The target was a DUF1476 domain-containing protein from Methylobacteriaceae.

Target sequence: MTTTFDERERAAERRFVQEEEARFHARNRRNRLLATWACERMRLTGTAAEGYVMSFAEGAVVTNDETLIARLQSDLKAAGIEATVDRLRTEMTRCAALAQAERRVEVALDQGTFV

Starting binder, a 63-residue minibinder: SNLSPSEQRKARNIQSVRTIVDEDFGAFIRDNPEMFGPELKAEVAESAEALKAVLIQKIRAAP

Predicted complex (target, then binder):
Amino acid sequence: MTTTFDERERAAERRFVQEEEARFHARNRRNRLLATWACERMRLTGTAAEGYVMSFAEGAVVTNDETLIARLQSDLKAAGIEATVDRLRTEMTRCAALAQAERRVEVALDQGTFV
Amino acid sequence: SNLSPSEQRKARNIQSVRTIVDEDFGAFIRDNPEMFGPELKAEVAESAEALKAVLIQKIRAAP
């Protein structure tokens, strides 16, 4: 016989999975925003910009933030653009704030709880 | 004017997007005071406006 405790346990597991998916998508969104910012600096447009953003976001799935910043610095330098690690951390933080705000709105809209 | 319940919900959600985004970027600025001179504040404000536009369009397109 399934109990109310078992029902609450399954609900908590679904919420945990949903929260982890949201964090994964927010990190992916942060990285796509950061790559888009980099495209603007490198003056990439059209298909070249889309390719860079896709490549950067795909590579980011398997790397940590320090490695991503080092890759971004190297990509910018190859395009003749100097940027310090600290500046790139600031841009990543800005993009994370944007992605976090977007996620909070999307969660609230999905639950239909705005008043 | 007479809005349907769906249109009323979308209008409320659009206003909430503006409020939530503004509060989140407000907190971002307060939490990172050493990062924000006038130029970076202008960039954040422009980013916030772009984000609101994207989210509002998503709400309008939703069923």
């Amino acid at each position: 016989m399934t109990t109310t405790f078992d029902e609450r346990e399954r609900a908590a597991e679904r919420r945990f999975v949903q929260e982890e998916e949201a964090r994964f998508h927010a990190r992916n969104r942060r990285n796509r925003l950061l790559a888009t910012w980099a495209c603007e600096r490198m003056r990439l447009t059209g298909t070249a910009a889309e390719g860079y953003v896709m490549s950067f976001a795909e590579g980011a799935v398997v790397t940590n933030d320090e490695t991503l910043i080092a890759r971004l610095q190297s990509d910018l330098k190859a395009a003749g653009i100097e940027a310090t690690v600290d500046r790139l951390r600031t841009e990543m933080t800005r993009c994370a704030a944007l992605a976090q705000a977007e996620r909070r709105v999307e969660v609230a809209l999905d639950q239909g709880t705005f008043v | 004017s007479n809005l349907s319940p769906s249109e009323q919900r979308k209008a409320r959600n659009i206003q909430s997007v503006r409020t939530i985004v503004d509060e989140d970027f407000g907190a971002f600025i307060r939490d990172n005071p050493e990062m924000f001179g006038p130029e970076l504040k202008a960039e954040v404000a422009e980013s916030a406006e772009a984000l609101k536009a994207v989210l509002i369009q998503k709400i309008r397109a939703a069923p």

All structures and outcomes here came from computed predictions of the interface, and no affinity was measured.

The first variant changed binder phenylalanine 25 to methionine, in helix 1, where the aromatic ring had rested against target Leu98. With this edit, the binder's predicted engagement with the target was greatly enhanced. Met25 kept the contact with Leu98 and also reached target Ala97. A flexible, unbranched hydrophobic side chain probably followed this stretch of the target helix more closely than a rigid ring could. The variant became the parent, the best design so far and the one on which further edits were made.

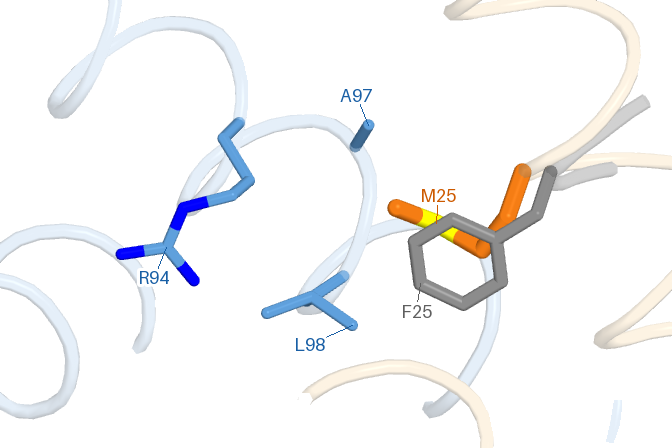
Phenylalanine 25 to methionine, with the old side chain in gray, the new one in orange and target Arg94, Ala97 and Leu98 in blue. Dashes in these pictures mark polar contacts in a single prediction; only those that persist from model to model count as bonds in the text.

At the same binder position, methionine 25 to leucine replaced the side chain that lay across target Ala97 and Leu98. The computed call was worse than the parent. Leu25 touched only Ala97, and binder Leu51 also lost Leu98, although binder Met35 picked up target Thr93. Since phenylalanine, leucine and methionine are all hydrophobic, the preference for methionine was more likely a matter of shape and flexibility. Met25 stayed.

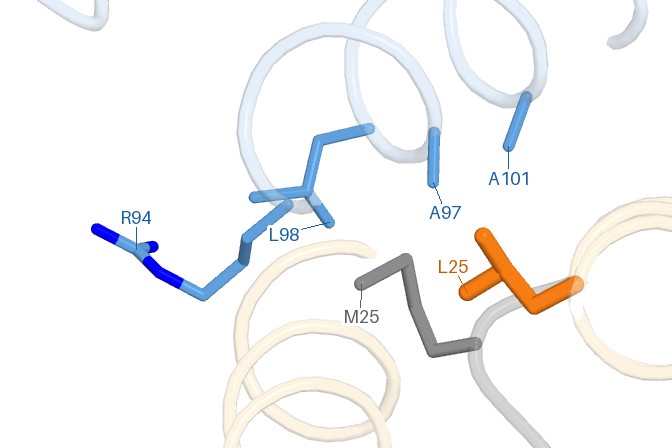
Methionine 25 to leucine, shown with target Arg94, Ala97, Leu98 and Ala101.

In binder helix 2, leucine 51 to phenylalanine altered a residue in contact with target Leu98 and Glu102. What this edit did to predicted binding was weaken it sharply. Phe51 touched the same residues, so the contacts alone did not explain the loss. The larger, flatter ring may have fitted poorly in a space that suited leucine, and the parent kept Leu51.

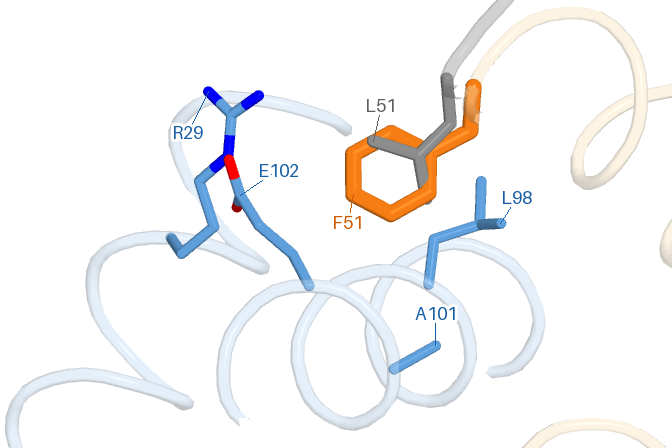
Leucine 51 to phenylalanine, shown with target Arg29, Leu98, Ala101 and Glu102.

Asparagine 13 to aspartate put a negative charge in binder helix 1, where the amide side chain had leaned on target Leu109. Once the edit was made, the binder was expected to grip the target about as tightly as the parent did. Asp13 still met Leu109. The two side chains are nearly identical in shape, and the contact apparently did not depend on charge. The edit was not carried forward.

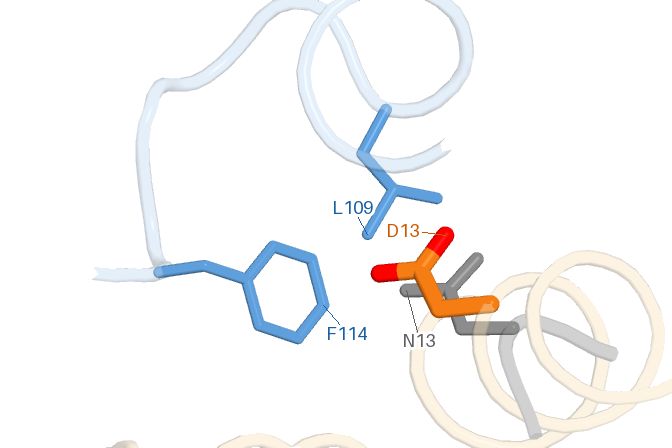
Asparagine 13 to aspartate, shown with target Leu109 and Phe114.

Leucine 55 to serine placed a small polar residue in binder helix 2, where leucine had sat against target Val105. Against the target, this variant was predicted to perform on par with the parent. Ser55 only grazed Val105, but binder Val17 gained a contact with target Leu109, and binder Leu51 with target Ala101. This packing elsewhere may have made up for the missing leucine, or its contact may have contributed little. Leu55 was retained.

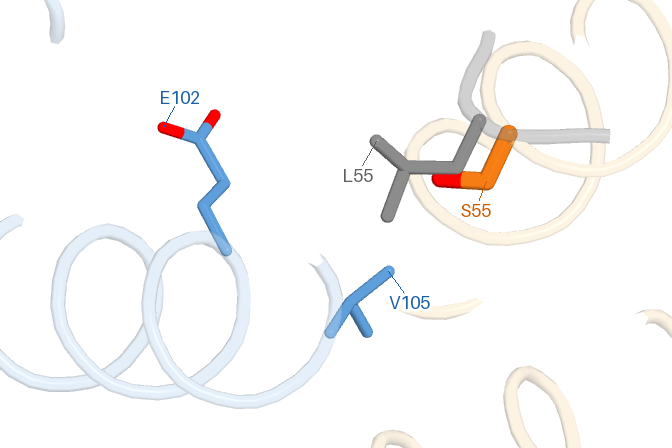
Leucine 55 to serine, shown with target Glu102 and Val105.

Leucine 40 to alanine shortened a side chain in binder helix 2 that had touched target Thr90. The modelled interface after this edit was plausibly as stable as before. Ala40 made no consistent contact with the target, which suggested that the leucine's contact with Thr90 was dispensable. The parent was left unchanged.

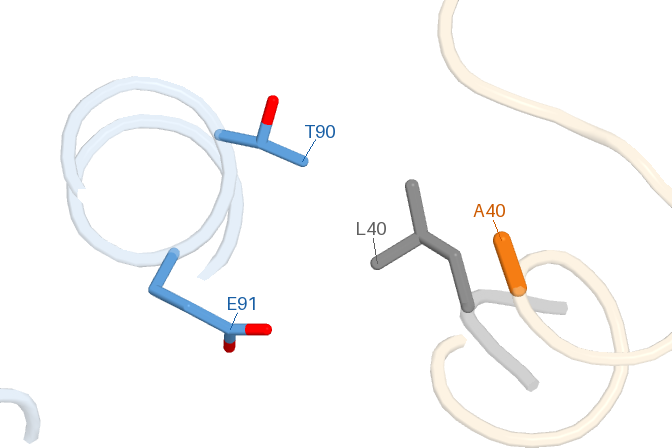
Leucine 40 to alanine, shown with target Thr90 and Glu91.

Serine 47 to tryptophan enlarged a residue in binder helix 2 that had lain against target Leu98. When the binder took on this edit, its predicted engagement with the target was severely impaired. The variant could not be placed on the target with confidence, so no new contacts could be trusted. A likely reading was that helix 2 ran too close to the target here to leave room for an indole ring. Ser47 stayed.

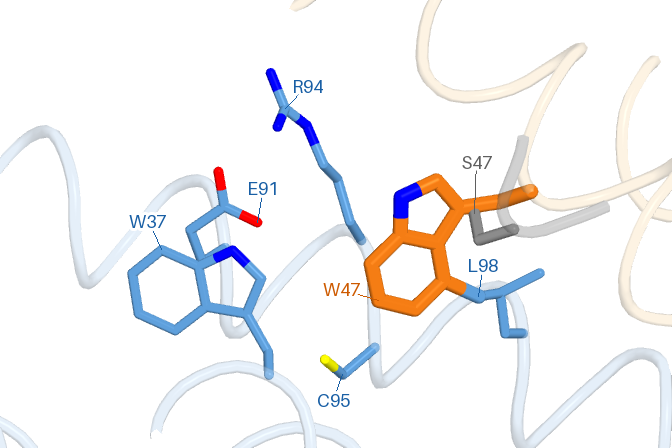
Serine 47 to tryptophan, shown with target Trp37, Glu91, Arg94, Cys95 and Leu98.

In binder helix 1, aspartate 24 to alanine changed a residue that had touched target Ala101 and Arg104 and formed a salt bridge with the arginine. The prediction called this variant worse than the parent. Ala24 still touched both residues but could not pair with the positive charge, and a separate salt bridge between binder Glu43 and target Arg87 also disappeared. Either lost charge pair could have contributed to the decline in this parent. The edit was dropped.

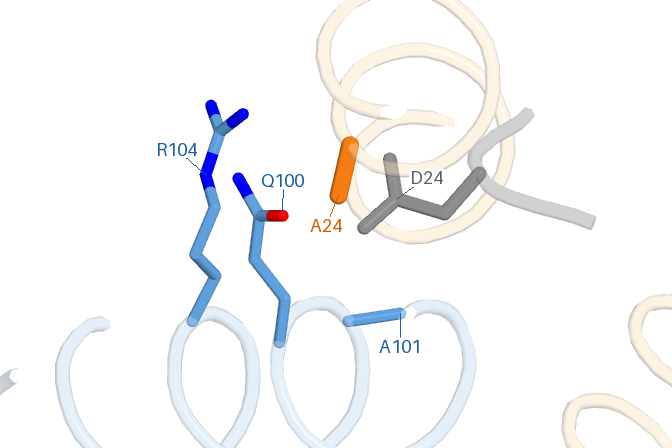
Aspartate 24 to alanine, shown with target Gln100, Ala101 and Arg104.

Serine 16 to isoleucine, also in binder helix 1, changed a residue that had no persistent target contact in the parent. The effect on modelled binding was to strengthen it. Ile16 settled against target Leu109, probably because the larger nonpolar side chain could cover hydrophobic surface that serine had left exposed. This variant, carrying Ile16 and Met25, became the parent.

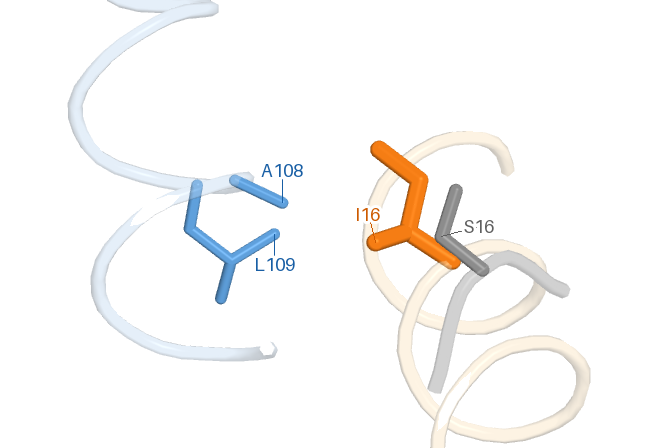
Serine 16 to isoleucine, shown with target Ala108 and Leu109.

Leucine 55 to arginine introduced a long, positively charged side chain at the binder position that met target Val105. With the edit made, the binder was predicted to grip the target far more loosely than the parent did. No reliable bound arrangement emerged, leaving the cause uncertain. Because serine had been tolerated here in the previous parent, losing leucine was unlikely to be the whole explanation. Arginine's bulk, or the cost of burying its charge beside a valine, was more plausible, even with target Glu102 nearby. Leu55 was kept.

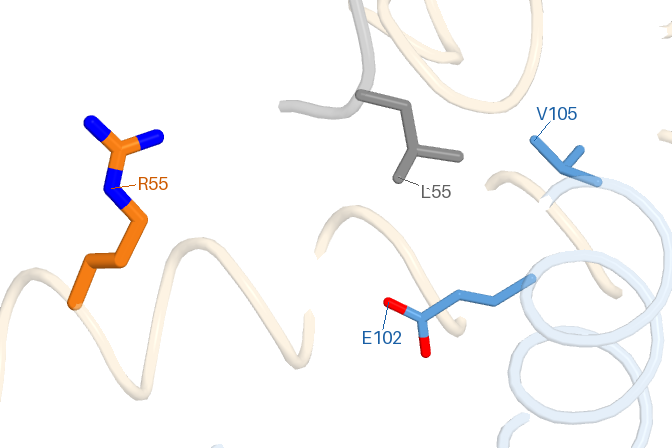
Leucine 55 to arginine, with the variant overlaid on the parent's pose beside target Glu102 and Val105.

Phenylalanine 28 to valine reduced a side chain in binder helix 1 that had spread over target Thr93, Arg94 and Ala97. Against the target, this variant performed better than the parent in the prediction. Val28 kept Thr93 and Ala97 and gave up Arg94, while in the binder loop Met35 gained target Arg89 and Phe36 gained target Thr90. The smaller residue may have let the neighboring loop settle closer to the target. Val28 joined Ile16 and Met25 in the new parent.

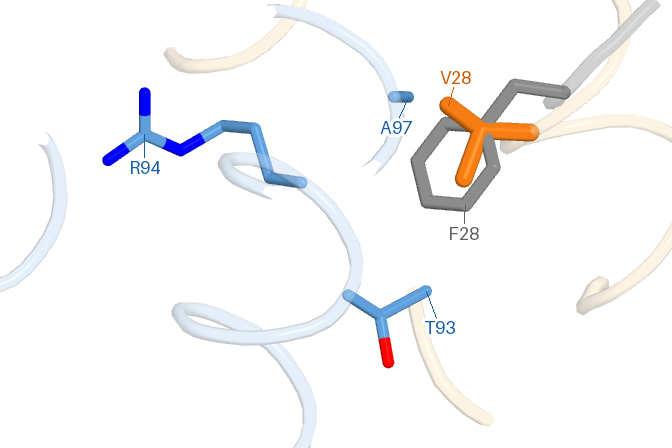
Phenylalanine 28 to valine, shown with target Thr93, Arg94 and Ala97.

Isoleucine 20 to tryptophan put a large aromatic residue in binder helix 1, where isoleucine had contacted target Arg104 and Val105. The computed interface was plausibly about as stable as the parent's. Trp20 kept those contacts and extended to target Ala108 and Phe114. Binder Asn13 and Ile16 also reached Phe114, and binder Val17 met Val105, but Ile16 left target Leu109 and binder Asp24 lost its packing against Arg104. The gains and losses may have cancelled, and the edit was not adopted.

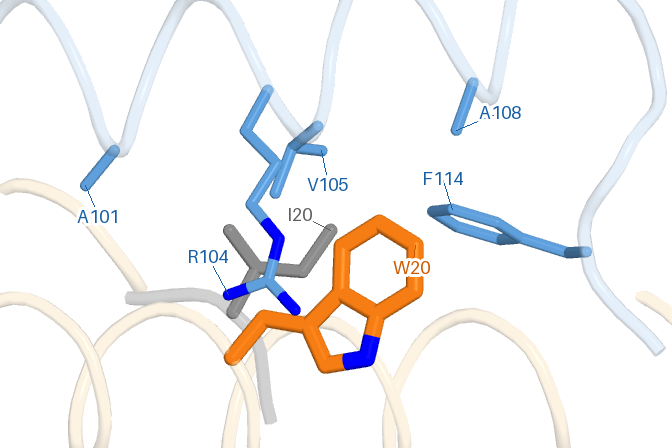
Isoleucine 20 to tryptophan, shown with target Ala101, Arg104, Val105, Ala108 and Phe114.

In the binder loop, phenylalanine 36 to glutamine replaced a ring that had rested on target Thr90. With this edit, predicted engagement with the target was preserved. Gln36 had no lasting target contact, and the surrounding interface rearranged. Binder Glu34 met Thr90, binder Met35 traded target Arg89 for Arg94, and binder Glu43 formed a salt bridge with target Arg87. Meanwhile, binder Val28 and Leu40 lost target Thr93 and Thr90, respectively. This region seemed able to exchange contacts at little cost. The parent kept Phe36.

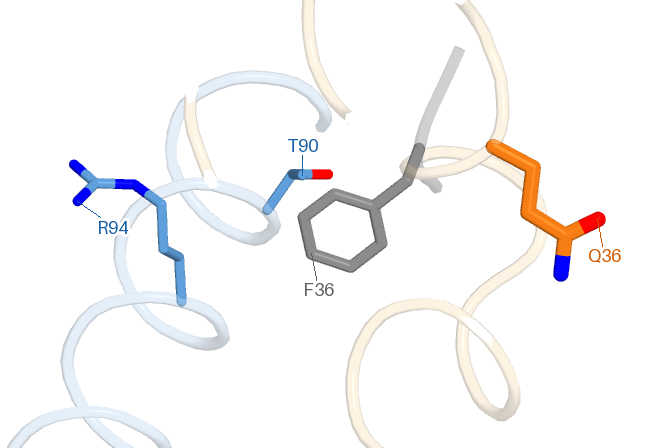
Phenylalanine 36 to glutamine, shown with target Thr90 and Arg94.

Aspartate 24 to alanine was made again, now in a binder carrying Ile16 and Val28, where Asp24 still touched target Ala101 and Arg104 and formed the salt bridge to the latter. The computed call was no real difference from the parent. Ala24 retained only Ala101, and binder Val28 lost target Thr93. The contacts did not clearly explain why an edit that had been costly before was now tolerated. The intervening edits may have made the interface less reliant on this charge pair, though neither could be singled out. Asp24 remained.

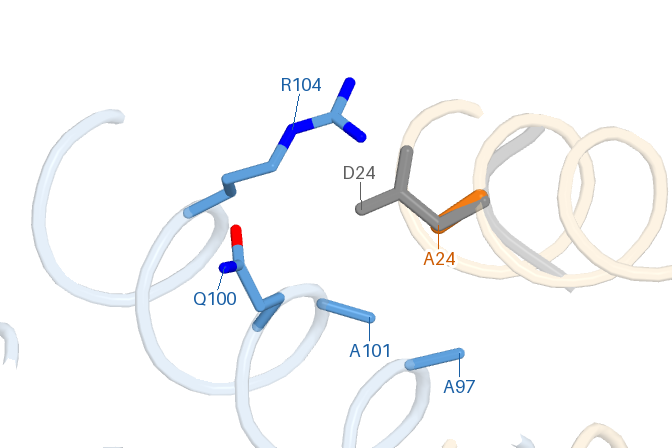
Aspartate 24 to alanine, shown with target Ala97, Gln100, Ala101 and Arg104.

Lysine 58 to tryptophan changed a residue in binder helix 2 that had no regular contact with the target in the parent. What the edit did to predicted binding was leave it essentially as it was. Trp58 found no stable partner either, so its added hydrophobic surface presumably went unused. The edit was set aside.

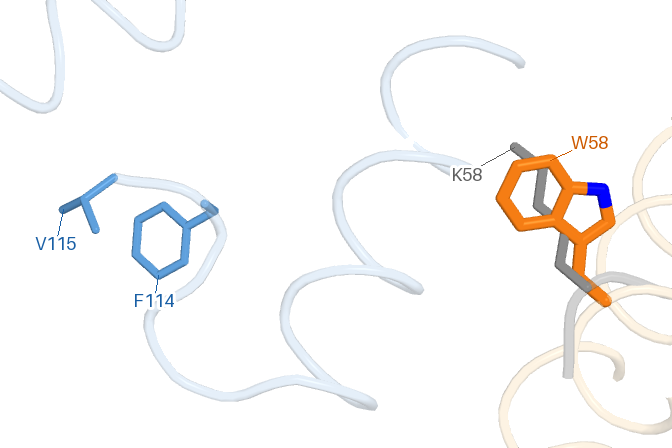
Lysine 58 to tryptophan, shown with target Phe114 and Val115.

Asparagine 13 to methionine placed a longer, nonpolar side chain where the binder's asparagine had touched target Leu109. After the edit, the binder was expected to hold the target about as tightly as the parent did. Met13 touched Leu109 and added nothing new. Together with the aspartate variant, this suggested that position 13 was fairly indifferent to side-chain chemistry. Asn13 stayed.

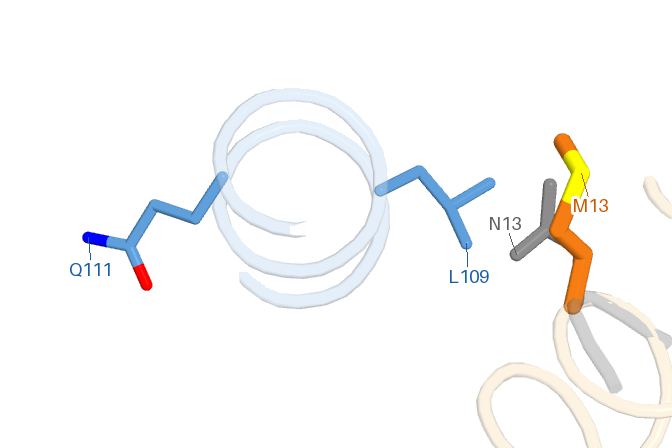
Asparagine 13 to methionine, shown with target Leu109 and Gln111.

The best design overall combined serine 16 to isoleucine, phenylalanine 25 to methionine and phenylalanine 28 to valine. It ranked far above the starting binder in the predictions, and its interface was modelled with confidence.

Final sequence: SNLSPSEQRKARNIQIVRTIVDEDMGAVIRDNPEMFGPELKAEVAESAEALKAVLIQKIRAAP

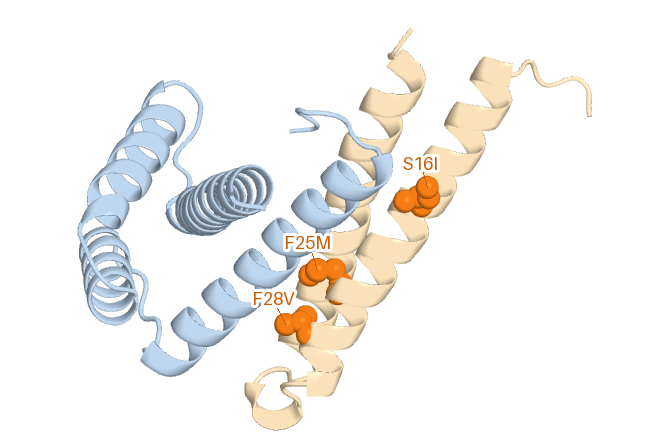
The final complex, with the target in pale blue, the binder in pale orange and the side chains that differ from the start as orange spheres.

The predictions favored a binder that laid well-fitted nonpolar side chains along the target's helical surface from Arg87 to Leu109. In binder helix 1, that meant isoleucine at 16 against target Leu109, flexible methionine at 25 across target Ala97 and Leu98, and compact valine at 28 against target Thr93 and Ala97. Binder Ile20 was sufficient over target Arg104 and Val105. Binder Asp24, paired with target Arg104, was the safer choice at its position, although its value depended on the parent. In helix 2, the predictions favored keeping a small residue at 47 and leucine at 51, both against target Leu98. In the final model, binder Ser47 also formed a hydrogen bond with target Arg94 and binder Glu43 formed a salt bridge with it, though position 43 was never varied.

Binder positions 13, 36, 40 and 58 tolerated the edits tried without benefit, and position 55 accepted serine as well as leucine. The choices to avoid were tryptophan at 47, phenylalanine at 51 and arginine at 55, along with phenylalanine or leucine at 25 and phenylalanine at 28. Around target Ala97 and Leu98 in particular, predicted binding appeared to reward a close match in shape more than added bulk.